# Substitutions in a nanobody against GlnK2

The target is the nitrogen regulatory protein GlnK2 from Halobacteria: MSDADLPNDGGIKLVMAIIRPDKLADVKTALAEVGAPSLTVTNVSGRGSQPAKKSQWRGEEYTVDLHQKVKVECVVADTPAEDVADAIADAAHTGEKGDGKIFILPVENAIQVRTGKTGRDAV

The starting nanobody, numbered sequentially along its chain: QVKLEESGGGLVQAGGSLRLSCAASGSTFRFSIMGWFRQAPGKEREFVADIRRYLGRAYYADSVKGRFTIYRDNYKNTVYLQMNSLKPEDTAVYYCNAKRTLYAEEYWGQGTQVTVSS

Backbone model:
């Protein structure tokens, strides 16, 4: 069996998604349904094409241009990364500016700390 | 109120080609997966091909790999199945299928007959 016959061409991928915070529950559901339920979540702030908000403090106007988002990271070997990315995109979509972005990155290697397994077996 | 309307079926001689189309209407839903199943008389419905919305990853049943090509036009909310080198065993009713991964929602068309004569 060649690596080309394995998911992700025999490698490991990281799917990194920046999404709206209120879409996290839907994304978690979609990940479970696609067979890749493991994830890491980080609260982040970002600036993109979303309109800046104007706010006031003590009667002075100022602009807020960083928006709270959630970063979801999924490391996959046996599940095709493109299927995971499509599932997240579908679950997180609203159609409005600020929906976020999804990236697929190669993962050179992995170590499962408990067992010492490496590579695909560690994922 | 989601409707899947198949077209492009018909009678064709072995070795010929057909292109099936399936347009989805009646909803604002975006389908993560669209594809085709088929059912010959006396047999169970079987998977033919499907395709993902964003990155376009496609899957094919072994019996059609190399002969059939699936593609989709997300603007038109339409999926296509180009069927080449048709064989009598491809004779079946072909059903359009559309899925949303979220909430495991699944929709089916009414089917279109494909008949391949020898």
């Amino acid at each position: 069996m060649s690596d080309a016959d394995l998911p992700n061409d025999g490698g490991i991928k990281l799917v990194m998604a920046i999404i709206r915070p209120d879409k996290l529950a839907d994304v978690k559901t979609a990940l479970a349904e696609v067979g890749a339920p493991s994830l890491t979540v980080t609260n982040v702030s970002g600036r993109g094409s979303q309109p800046a908000k104007k706010s006031q403090w003590r009667g002075e106007e100022y602009t807020v241009d960083l928006h709270q988002k959630v970063k979801v990271e999924c490391v996959v070997a046996d599940t095709p990364a493109e299927d995971v990315a499509d599932a997240i995109a579908d679950a997180a979509h609203t159609g409005e500016k600020g929906d976020g972005k999804i990236f697929i990155l190669p993962v050179e290697n992995a170590i499962q700390v408990r067992t010492g397994k490496t590579g695909r077996d560690a994922v | 109120q989601v409707k899947l309307e198949e077209s492009g079926g018909g009678l064709v001689q072995a070795g010929g080609s057909l292109r099936l189309s399936c347009a989805a209407s009646g909803s604002t839903f975006r389908f993560s997966i669209m594809g085709w199943f088929r059912q010959a008389p006396g047999k169970e419905r079987e998977f033919v091909a499907d395709i993902r919305r964003y990155l376009g990853r496609a899957y094919y049943a072994d019996s059609v790999k190399g002969r059939f090509t699936i593609y989709r036009d997300n603007y038109k909310n339409t999926v296509y199945l180009q069927m080449n080198s048709l064989k009598p065993e491809d004779t079946a009713v072909y059903y359009c299928n559309a899925k949303r991964t979220l909430y495991a929602e699944e929709y089916w068309g009414q089917g279109t007959q494909v008949t391949v004569s020898s």

Every structure and binding verdict here comes from computation rather than experiment.

## 1. L102A

Binder L102, in CDR3, rested against target D26 and T29 in the starting design, the first reference. The complex bearing L102A was predicted to be looser.

Alanine only grazed target V34, and the pose shifted. Binder R100 gained a salt bridge to target D90, but CDR2 residues R53, Y54 and L55 lost their backbone hydrogen bonds to target D86. The larger side chain may have helped hold the whole binder in register. The reference was kept.

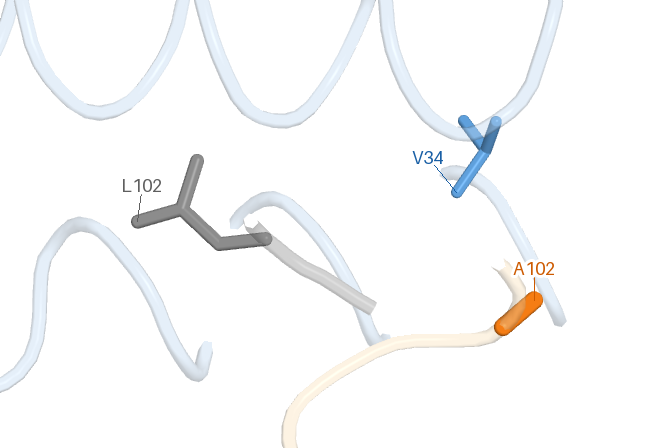
L102A near target V34, with the old binder laid onto the new pose and, as in all close-ups, the old side chain gray, the new one orange and target residues blue. These views use one predicted model apiece and draw its polar contacts as dashes; the text follows the consensus of the predictions, so the two can differ.

## 2. L55V/R57L

In CDR2, L55 lay against target E82 and made a backbone hydrogen bond to D86, while R57 leaned on target P80. The prediction for L55V/R57L was a large setback.

The variant could not be placed reliably on the target. Shortening L55 and removing a positive charge beside an acidic surface were both plausible causes, but neither was tested alone. Both substitutions were dropped.

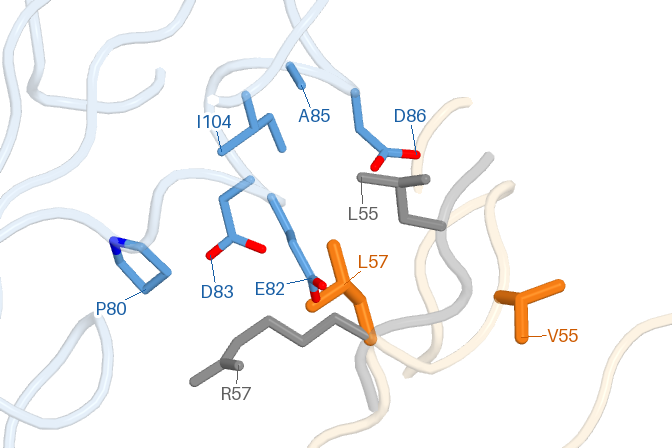
L55V/R57L laid onto the earlier design's pose, with target P80, E82, D83, A85, D86 and I104.

## 3. R30K/R57G/T101V

Binder R30, in CDR1, touched target H93, R57 met target P80, and T101, in CDR3, sat against target A30. Once R30K/R57G/T101V was in the sequence, expected affinity was lower.

K30 found no steady partner, G57 only brushed target D83, and V101 lay against target E33. Binder R53 gained a salt bridge to target D90, and G56 a backbone hydrogen bond to D86. These gains apparently did not offset losing the arginine contacts, though no single substitution could be blamed. The reference stood.

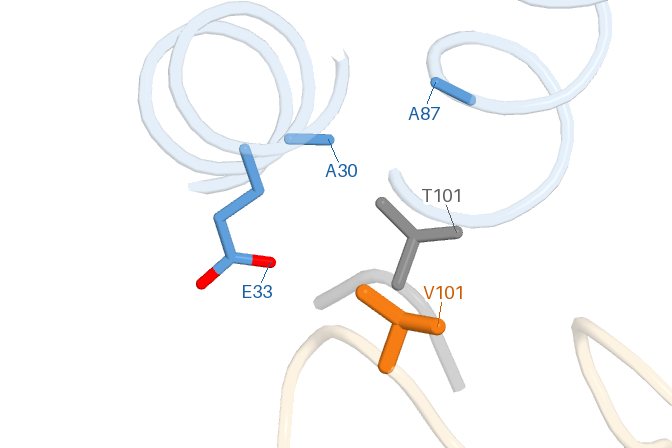
T101V with target A30, E33 and A87.

## 4. R57K/Y103F

R57 rested on target P80, and Y103, in CDR3, lightly touched target D26 and E33. Under R57K/Y103F, predicted affinity hardly moved.

K57 settled against target E82, and F103 had no lasting contact. Lysine preserved a long, positive side chain near the target's acids, and Y103 had little contact to lose, which may explain the tolerance. Neither substitution was carried forward.

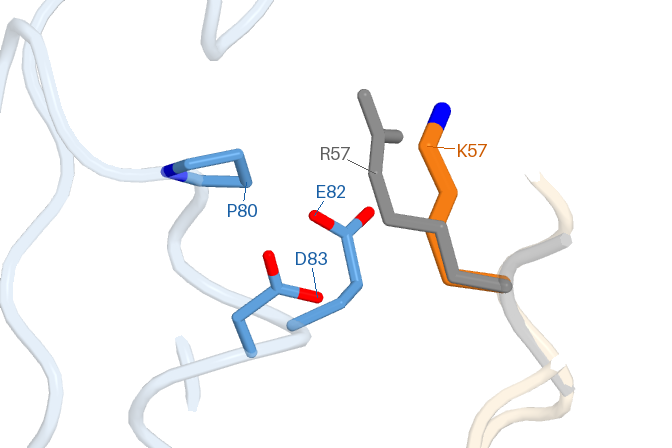
R57K with target P80, E82 and D83.

## 5. R57K/T101S/Y103F

This step repeated the previous pair and also replaced T101, which contacted target A30. The modelled complex with R57K/T101S/Y103F was looser than the reference.

K57 again met target E82, while S101 hydrogen-bonded to target E33 and F103 lay against it. Since the pair alone had been neutral, T101S was the likely cost, at least in this background. An exposed hydrogen bond competes with water and may not have repaid the loss of threonine's methyl group. The reference was unchanged.

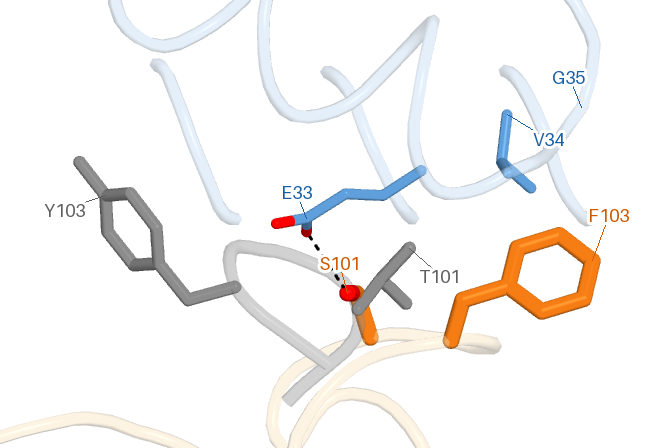
Y103F and T101S with target E33, V34 and G35, the old binder laid onto the new pose.

## 6. Y54W

Y54, in CDR2, covered D86, A89 and D90 on a target helix and made a backbone hydrogen bond to D86. The computed verdict on Y54W was an improvement.

Tryptophan kept those contacts and extended to target H93, which binder R30 no longer lay against. Binder R53 also gained a salt bridge to target D90. The larger ring probably covered more of the helix face around the small A89 side chain. This variant became the reference.

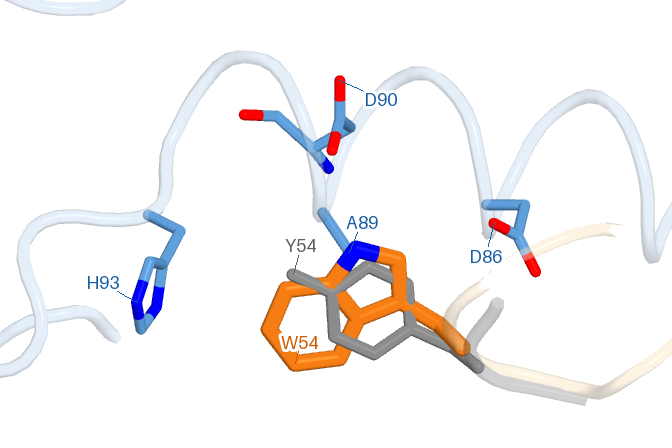
Y54W with target D86, A89, D90 and H93.

## 7. T101Y/L102V

In the new reference, T101 had no steady contact and L102 only skimmed target E33 and V34. With T101Y/L102V in place, affinity was predicted to be higher.

Y101 lay across target A30, E33 and A87, and V102 met target D26 and A91, although binder Y103 lost contact with E33. CDR3 seemed to fit better against the target's helices, whose alanines offer small nonpolar surfaces. The credit could not be divided, and both substitutions entered the reference.

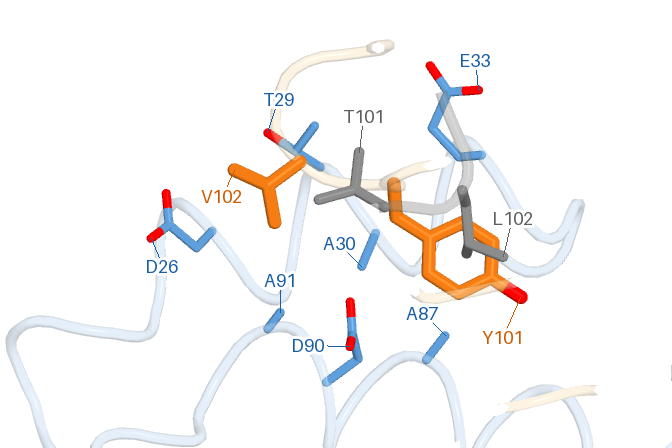
T101Y/L102V with target D26, T29, A30, E33, A87, D90 and A91.

## 8. F31L/R57M/Y59I

F31, in CDR1, had no regular partner. R57 touched target P80 and by now formed a salt bridge with D83, while Y59, also in CDR2, lay against D83 and hydrogen-bonded to it. Under F31L/R57M/Y59I, computed affinity fell steeply.

No trustworthy pose emerged. Methionine and isoleucine cannot replace the charge and hydroxyl that served target D83, which was a likely cause, though F31L might also have disturbed its loop. The reference was retained.

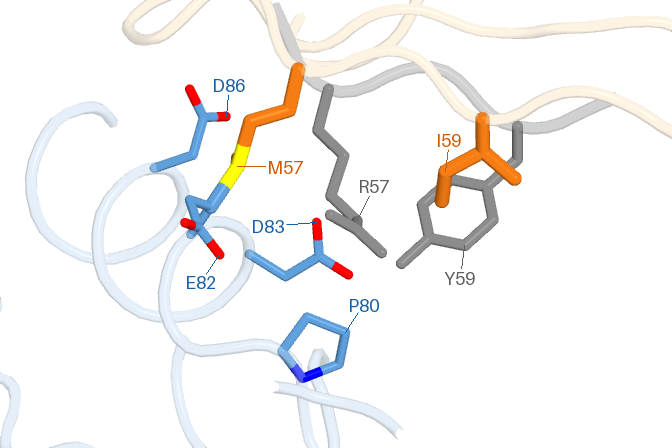
R57M and Y59I with target P80, E82, D83 and D86.

## 9. W54Y/R57K/Y101S

W54 spanned target D86, A89, D90 and H93, R57 engaged target P80 and D83, and Y101 covered target A30, E33 and A87. The complex bearing W54Y/R57K/Y101S was predicted to be far looser.

Y54 fell short of target H93, K57 moved to E82 without the D83 salt bridge, and S101 scarcely reached E33. Binder R30 and Y103 regained target H93 and E33 respectively, but R52 and L55 lost contacts with D86, and R53 its salt bridge to D90. Undoing the favorable tryptophan while shrinking position 101 probably accounted for much of the drop. All three substitutions were discarded.

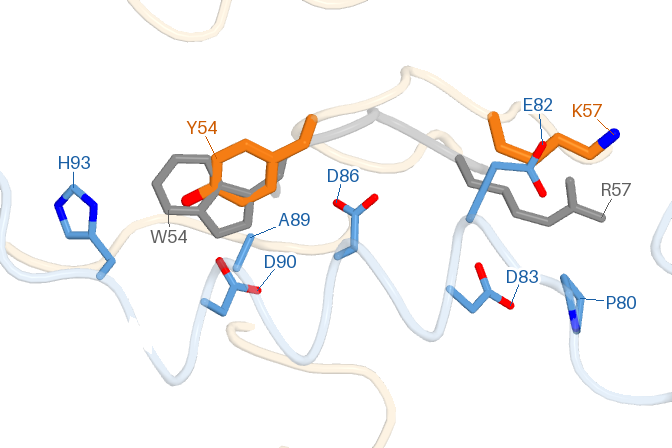
W54Y and R57K with target P80, E82, D83, D86, A89, D90 and H93.

## 10. R57W

Here R57, with its contact to target P80 and salt bridge to D83, was replaced alone. R57W amounted to a large predicted setback.

W57 lay against target E82, and binder Y59 lost its hydrogen bond to D83. Binder S32 switched its hydrogen bond from target D90 to D86, R52 came away from D86, and V102 now met D83. A bulky, uncharged ring apparently could not stand in for arginine and unsettled the wider interface. The reference kept R57.

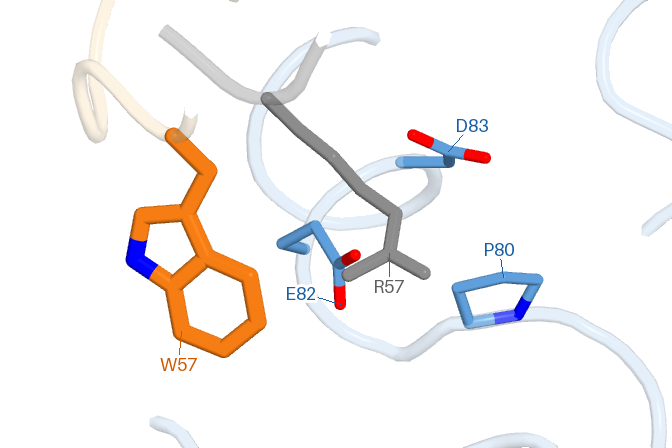
R57W with target P80, E82 and D83.

## 11. F29E/R30P/Y101R

In CDR1, F29 had no steady contact and R30 only grazed target D90, while Y101 lay on target A30, E33 and A87. Once F29E/R30P/Y101R was introduced, modelled affinity was higher.

R101 lay along target A87 and D90 and formed a salt bridge with D90, as binder R53 lost its own. W54 traded packing against D90 for a hydrogen bond, and V102 left target D26. Binder E29 just reached target H93, and P30 had no stable partner. Arginine's reach and charge offered the clearest explanation, but the CDR1 substitutions could have helped by shaping their loop. All three passed into the reference.

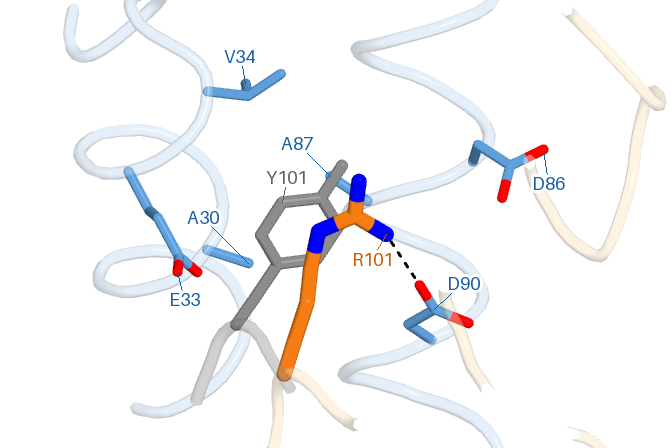
Y101R with target A30, E33, V34, D86, A87 and D90.

## 12. S32K/W54T

S32, in CDR1, hydrogen-bonded to target D90. So did W54, which also covered target D86, A89 and H93. Under S32K/W54T, expected affinity dropped sharply.

The binder no longer took up a dependable pose. Threonine is too small to replace the tryptophan's broad face, and lysine may have crowded the space around target D90, though the two effects could not be separated. The reference stayed.

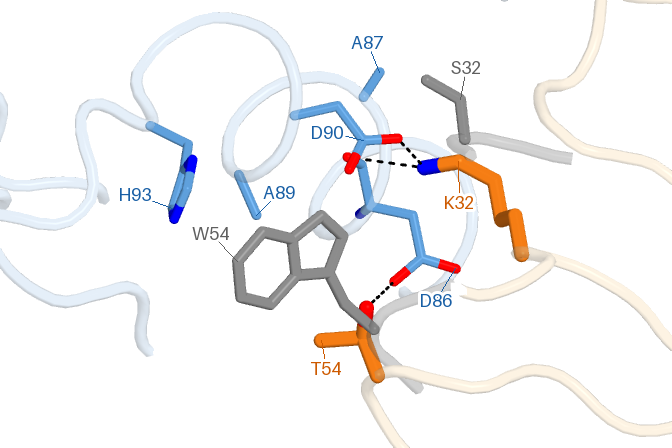
W54T and S32K with target D86, A87, A89, D90 and H93.

## 13. E29F/W54Y/R101S

Binder E29 lightly touched target H93, W54 covered the helix, and R101 lay on target A87 and formed a salt bridge with D90. The predicted complex with E29F/W54Y/R101S was much looser than the reference.

Its placement was too uncertain to read contacts from. The starting design had tolerated F29 and Y54, so the likelier problem was giving up the tryptophan and the R101 charge together, with R30 already gone. None of these substitutions was kept.

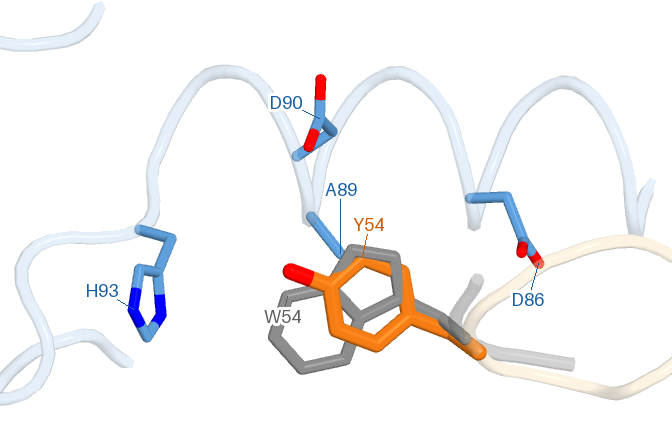
W54Y with target D86, A89, D90 and H93.

## 14. S32K/V102P

S32 donated a hydrogen bond to target D90, and V102 made glancing contact with target D90 and A91. The computed result for S32K/V102P was a large setback.

K32 formed a salt bridge with target D86 and lay against D90, while P102 only brushed target E33. Binder R53 regained its salt bridge to D90, but W54 exchanged its hydrogen bond there for packing, and R101 left target A87. Lysine may have displaced its neighbors, or proline may have bent CDR3; either way, added salt bridges did not rescue the design. The reference held.

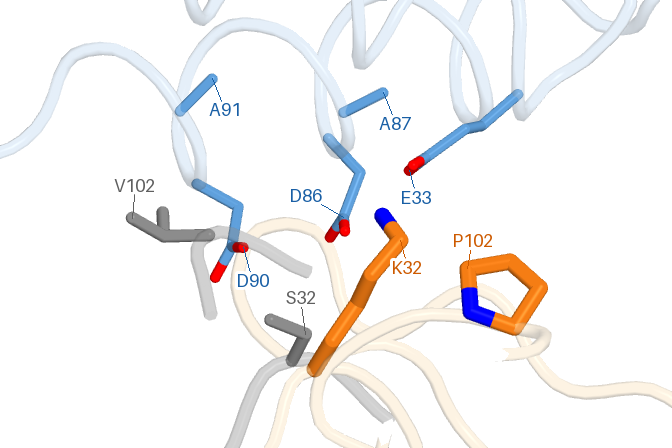
S32K/V102P with target E33, D86, A87, D90 and A91.

## 15. S32Y/R53K/R101Y

S32 and R101 both engaged target D90, while R53, in CDR2, only skimmed target D86, D90 and H93. With S32Y/R53K/R101Y in the sequence, predicted affinity was lower.

Y32 spread over target D86, A87 and D90, and K53 formed a salt bridge with D90, which Y101 hardly reached. W54 gained packing against D90, and V102 against target A30 and A87. The new contacts seemingly did not replace those of S32 and R101, though the substitutions were not tested separately. The reference remained.

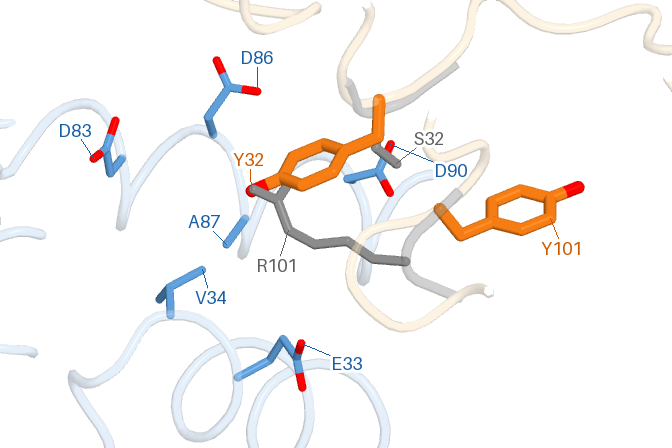
S32Y and R101Y with target E33, V34, D83, D86, A87 and D90.

## The final design and what GlnK2 wants

The best design came from step 11 and carried F29E/R30P/Y54W/T101R/L102V. It had a confidently modelled interface and was predicted to bind far better than the start.

Its sequence: QVKLEESGGGLVQAGGSLRLSCAASGSTEPFSIMGWFRQAPGKEREFVADIRRWLGRAYYADSVKGRFTIYRDNYKNTVYLQMNSLKPEDTAVYYCNAKRRVYAEEYWGQGTQVTVSS

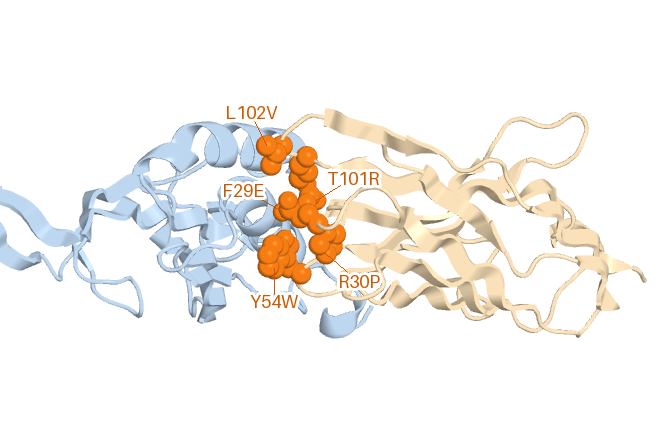
The whole final complex, with the target pale blue, the binder pale orange and the side chains that differ from the start as orange spheres.

The predictions favored a binder that followed the target's acidic helix from E82 to D90. Tryptophan at binder position 54, the only improvement made by a lone substitution, covered target D86, A89 and H93 and hydrogen-bonded to D90. Target D83 was served by positive charges at R52 and R57 and by the Y59 hydroxyl, while L55 lay against target E82 and bonded to D86 through its backbone. At target D90, the preferred arrangement paired a small hydrogen-bonding residue at binder position 32 with a long, positive one at 101, supported by a branched nonpolar residue at 102.

The predictions disfavored smaller residues at 54, uncharged ones at 57, large ones at 32, serine at 101, and alanine or proline at 102, although most of these were seen only in combination. They also argued against adding salt bridges at the expense of the existing fit around target D83, D86 and D90.